# A nanobody against a Rhodococcus DUF3263 protein

The target was a DUF3263 domain-containing protein from Rhodococcus.

Target sequence: MHSISPPDRALVAFAIEWAPYGGADAEDLFIRFGVQRNRFLHLLQAAMTPRPSDLGHLRNLKTTLCNDLLRAWNDTHHSEK

Starting nanobody, numbered sequentially along the chain: EVQLQESGGGLVQAGGSLRLSCAASGSIAGYRRLGWYRQAPGKQREVVAVIVGESDTFYVDSVKGRFTISRDNAKNTVYLQMNSLKPEDTAVYYCNVLRFGGGLYSEWGKGTLVTVSS

All structures and binding outcomes here were predicted by computation, and none was measured.

## CDR1 and CDR3

The first variant carried Arg33→Ile in CDR1, replacing a residue that formed a salt bridge with target Asp68. It was predicted to bind far more tightly and became the current lead. Ile33 only grazed target Leu65, Asp68 and Leu69, but binder Arg32 now lay against Asp68, and binder Leu98 reached target Ala19. Removing one of two adjacent arginines probably let the other engage the aspartate.

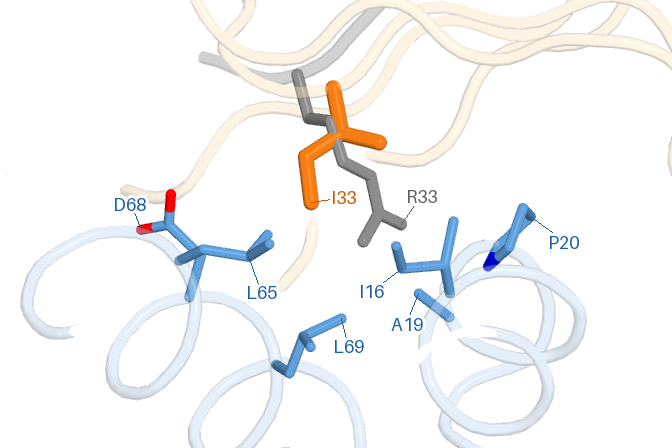
Arg33→Ile, with the old side chain gray, the new one orange and target residues, including Leu65, Asp68 and Leu69, blue. Throughout, dashed lines are the polar contacts of just the one model drawn; only those that persist from model to model count as bonds in the text.

Leu98→Ile altered a CDR3 residue resting on target Ala19 and Pro20. The result was an approximately equivalent predicted binder, and the lead was unchanged. Isoleucine kept both contacts, suggesting that either branching pattern fitted.

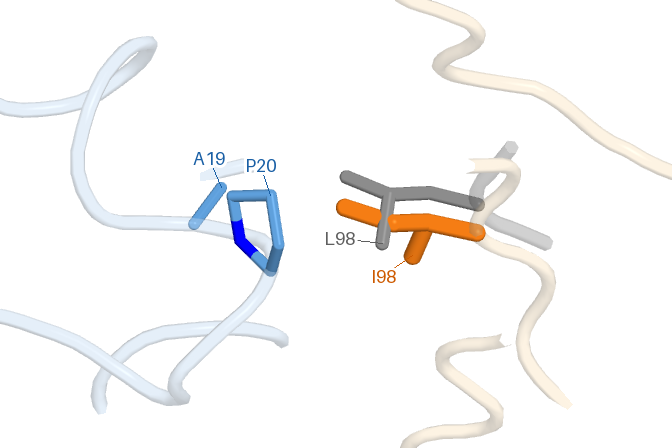
Leu98→Ile beside target Ala19 and Pro20.

Ser106→Leu replaced a CDR3 serine that touched target Pro20 and hydrogen-bonded to its backbone. Predicted affinity fell sharply. No reliable pose emerged, so the contacts could not explain why.

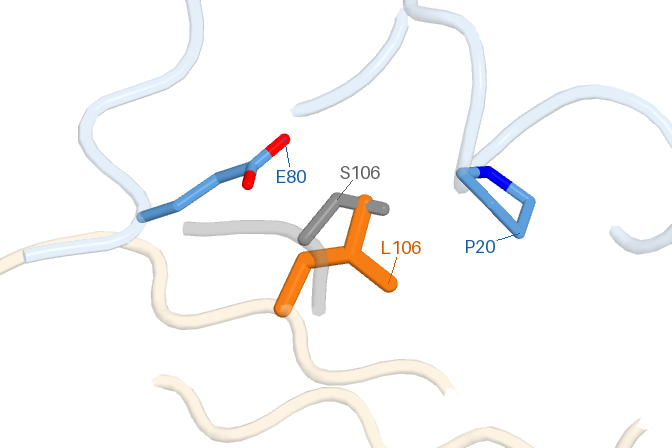
Ser106→Leu with target Pro20 and Glu80.

Arg32→Leu removed the CDR1 side chain now salt-bridged to target Asp68. This variant was predicted to bind far more loosely than the current lead. It could not be placed with confidence, but loss of the charge pair was a plausible cause.

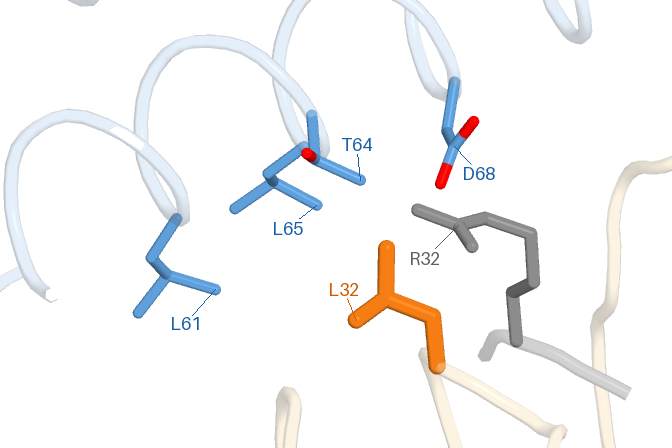
Arg32→Leu with target Leu61, Thr64, Leu65 and Asp68.

Phe100→Lys replaced a CDR3 ring lying across target Asp68, Arg71 and Ala72. It made a much poorer predicted binder. The pose shifted, and the lysine scarcely reached Asp68. A flexible, charged chain apparently could not substitute for a broad ring on this helix.

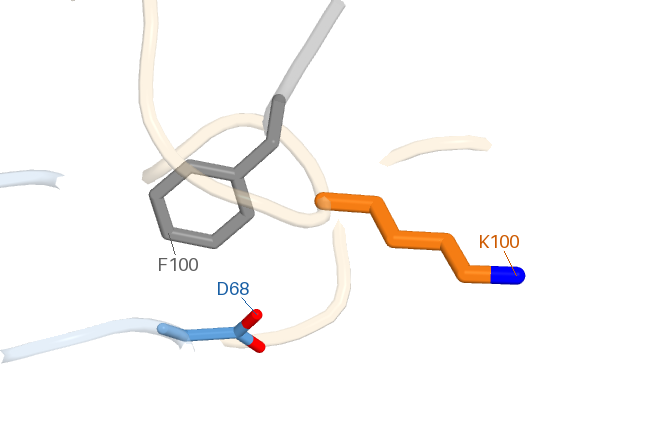
Phe100→Lys near target Asp68, with the old binder laid onto the new pose.

## Around target Pro20

Ser106→Gly removed the side chain at the position hydrogen-bonded to target Pro20. Computed affinity dropped steeply. Glycine made no lasting contact, the nanobody shifted, and binder Tyr37 and Asn96 also left Pro20. The serine may have helped hold this region in register.

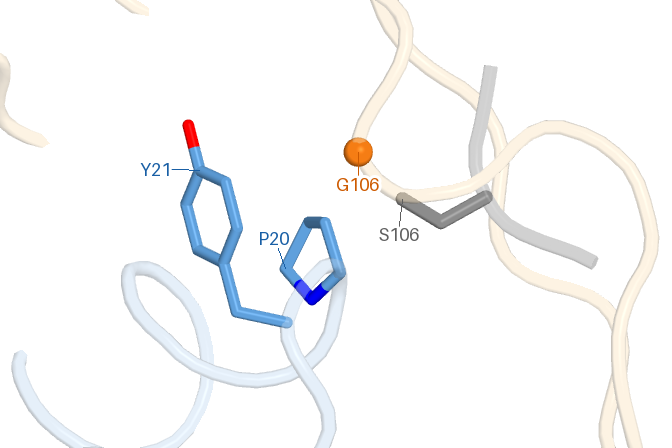
Ser106→Gly near target Pro20 and Tyr21, with the old binder laid onto the new pose.

Asn96→Ile changed another CDR3 neighbor of target Pro20. Binding was predicted to be far looser. Isoleucine still touched the proline, but binder Leu98 lost target Ala19, and binder Phe100 lost target Arg71 and Ala72. The branched, nonpolar residue may have disturbed the seating of CDR3.

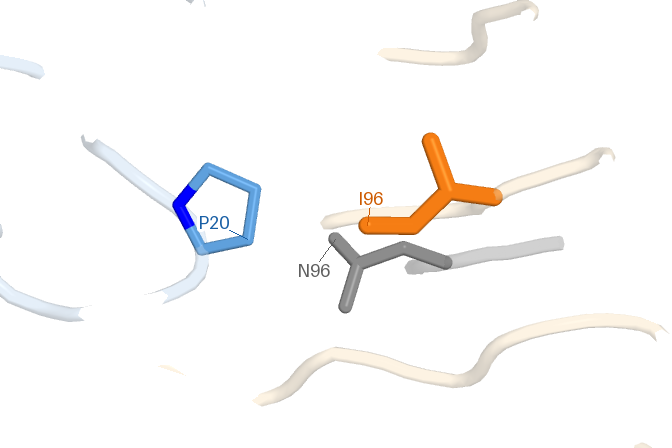
Asn96→Ile beside target Pro20.

## The helix bearing target Leu65 and Asp68

Val52→Leu lengthened a CDR2 side chain in contact with target Leu65. It made a better predicted binder and joined Ile33 in the current lead. Leucine reached target Leu61 as well as Leu65, while framework Arg45 gained hydrogen bonds to target Tyr21 and the Glu17 backbone. Fuller coverage of the nonpolar patch probably contributed.

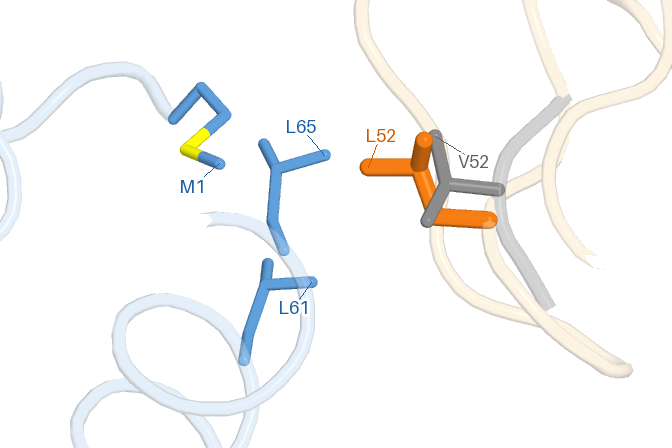
Val52→Leu with target Met1, Leu61 and Leu65.

Arg32→Glu reversed the charge of the residue paired with target Asp68. Predicted affinity fell far below that of the new lead. No dependable pose was found, although repulsion between carboxylates would fit the result.

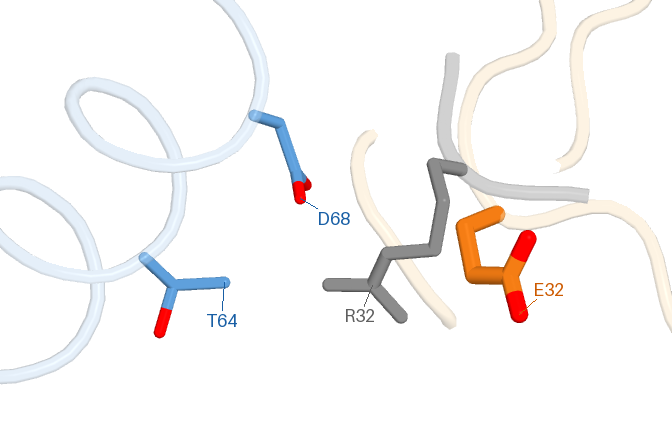
Arg32→Glu, laid onto the earlier design's pose, with target Thr64 and Asp68.

## Nonpolar contacts of CDR2 and CDR3

Leu104→Phe enlarged a CDR3 residue that touched target Ala72 and Asp75 and made a backbone hydrogen bond to the latter. The variant was predicted to bind more loosely. The ring kept both neighbors but lost the hydrogen bond, perhaps because its bulk displaced the backbone.

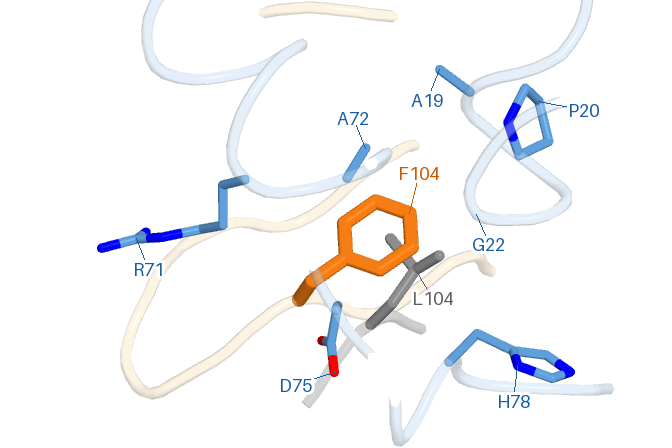
Leu104→Phe amid target residues including Ala72 and Asp75.

Phe58→Ile replaced a CDR2 ring covering target Met1, Val12, Ala13 and Ile16. It gave a far poorer binder in the prediction. Isoleucine touched only target Arg9 and Val12, and seemed too small to span the hydrophobic surface.

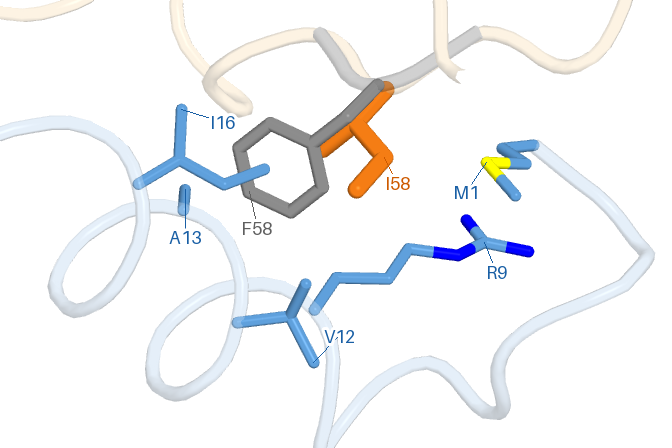
Phe58→Ile with target Met1, Arg9, Val12, Ala13 and Ile16, the old binder laid onto the new pose.

Leu104→His put a polar ring at the contact with target Ala72 and Asp75. Expected affinity fell greatly. Histidine hydrogen-bonded to Asp75 but left Ala72, and binder Arg45 lost its hydrogen bonds to the target. Together with the phenylalanine result, this suggested that an aliphatic chain fitted better than a ring.

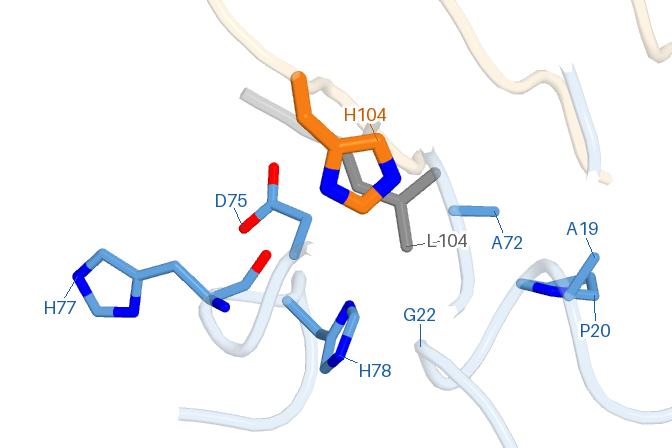
Leu104→His amid target residues including Ala72, Asp75 and His77.

Phe100→Gln exchanged the ring on target Asp68, Arg71 and Ala72 for an amide. Modelled binding was much looser. Glutamine found no stable partner, so, as with lysine, the likely cost was the missing nonpolar surface.

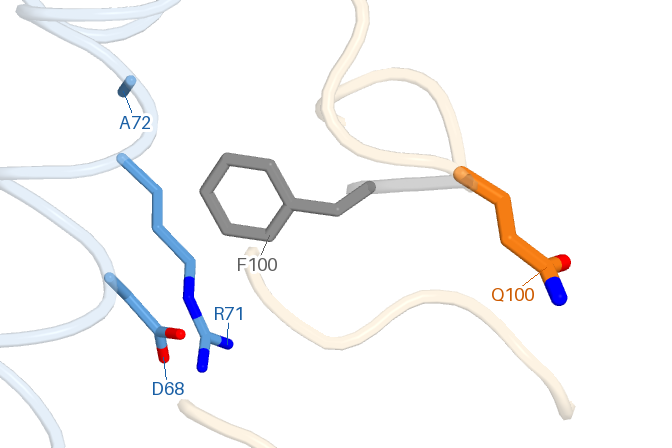
Phe100→Gln with target Asp68, Arg71 and Ala72.

## Polar contacts of CDR3 and CDR1

Ser106→Arg introduced a long cation where serine had bonded to target Pro20. Relative to the current lead, it made a poorer predicted binder. Arginine hydrogen-bonded to the backbone of target Ala19, Ala72 and Asp75, but the pose moved and binder Arg32 lost its packing against target Asp68. Accommodating the larger residue apparently cost more than the new bonds returned.

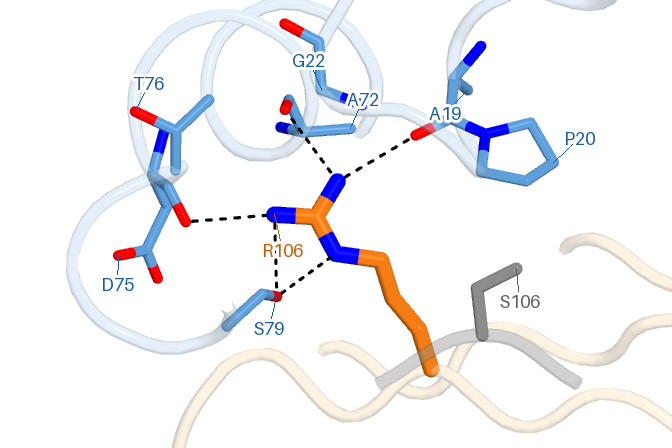
Ser106→Arg amid target residues including Ala19, Pro20, Ala72 and Asp75.

Asn96→Asp placed a negative charge on a residue touching target Pro20. Predicted affinity dropped sharply, and the pose was uncertain. Since both a charged and a nonpolar replacement fared badly, the site may have suited a neutral amide.

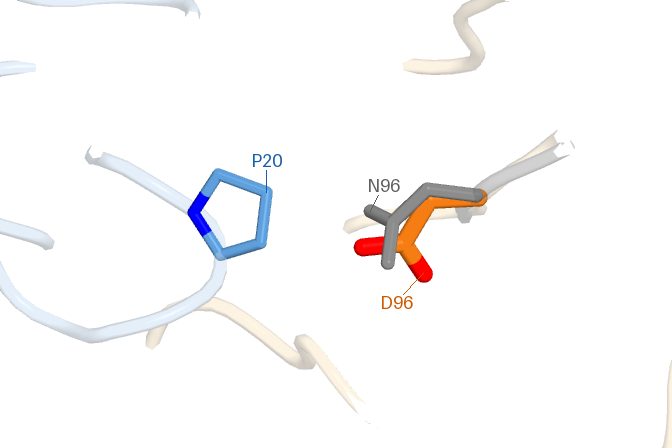
Asn96→Asp, laid onto the earlier design's pose, with target Pro20.

Arg32→Ser shortened the salt-bridge partner of target Asp68. The variant was predicted to bind far more loosely. Serine merely brushed the aspartate, and CDR3 lost contacts with target Pro20 and Ala72. As with leucine and glutamate, the absent positive charge was the likely cause.

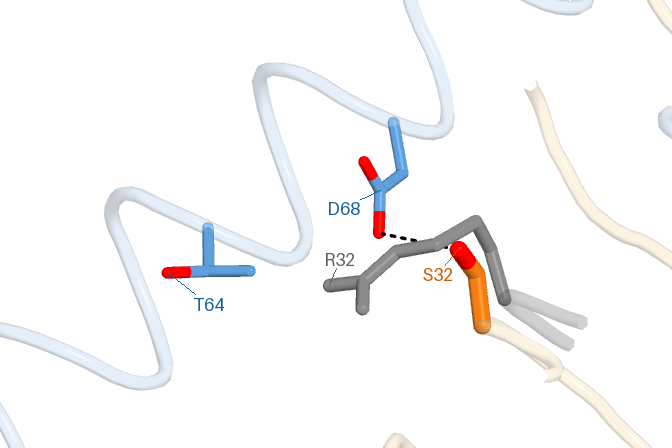
Arg32→Ser with target Thr64 and Asp68.

## The CDR2 rim

Glu54→Asn changed a CDR2 residue that had no persistent contact with the target. It made a better predicted binder and was carried into the current lead. Asn54 hydrogen-bonded to target Thr64, and binder Leu52 traded target Leu61 for Thr64, although binder Ser106 lost its hydrogen bond. The new bond, or the removal of negative charge near the helix bearing target Asp68, may have accounted for the gain.

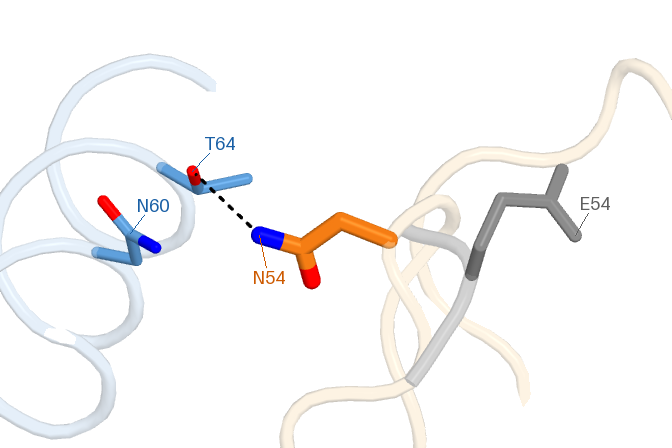
Glu54→Asn near target Asn60 and Thr64, with the old binder laid onto the new pose.

Thr57→Leu altered a CDR2 residue that only skimmed target Leu61. Predicted affinity fell, and the mutation was not kept. Leucine made no steady contact, and binder Leu52 and Asn54 both lost target Thr64, suggesting an indirect effect on the loop.

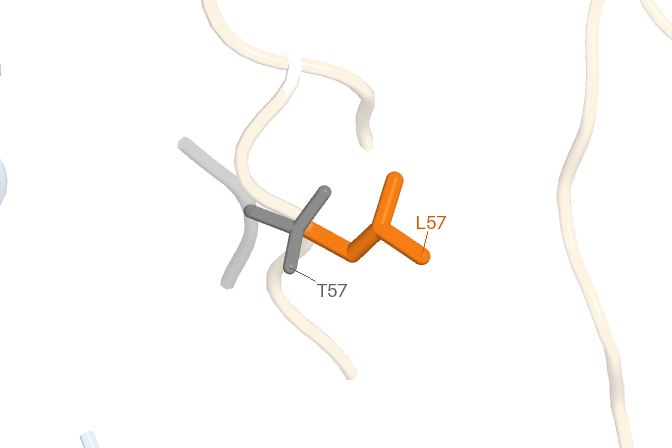
Thr57→Leu, with no target residue close enough to be drawn.

## The whole interface

The best design overall was Arg33→Ile/Val52→Leu/Glu54→Asn. It had a confidently modelled interface and was predicted to bind far better than the starting nanobody.

Final sequence: EVQLQESGGGLVQAGGSLRLSCAASGSIAGYRILGWYRQAPGKQREVVAVILGNSDTFYVDSVKGRFTISRDNAKNTVYLQMNSLKPEDTAVYYCNVLRFGGGLYSEWGKGTLVTVSS

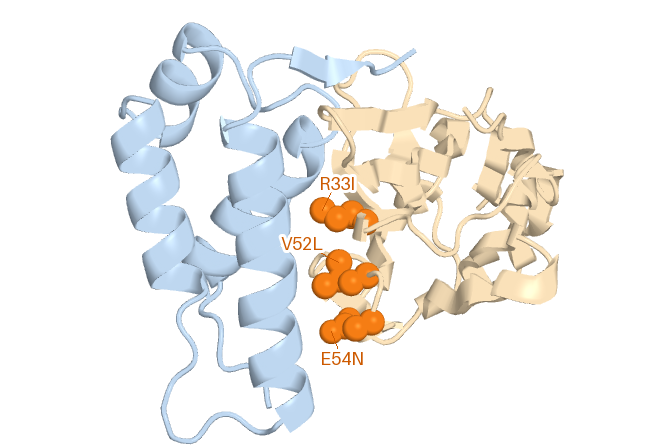
The final complex, with the target pale blue, the binder pale orange and the side chains that differ from the start as orange spheres.

The predictions favored a binder that met target Asp68 with arginine at position 32, beside isoleucine rather than a second arginine at 33. Along the same helix they favored leucine at 52 against target Leu65, a neutral hydrogen-bonding residue at 54 for target Thr64, phenylalanine at 100 and leucine at 104. A further aromatic ring, at binder position 58, covered target Val12 and Ile16. Around target Pro20, the preference was for small, neutral polar residues at 96 and 106, with either leucine or isoleucine at 98.

The predictions argued against removing the charge at binder position 32, giving up either phenylalanine, or placing a ring at 104, leucine at 57, a charged or nonpolar residue at 96, or glycine or a bulky side chain at 106. New hydrogen bonds at 104 and 106 did not compensate for the packing lost with them.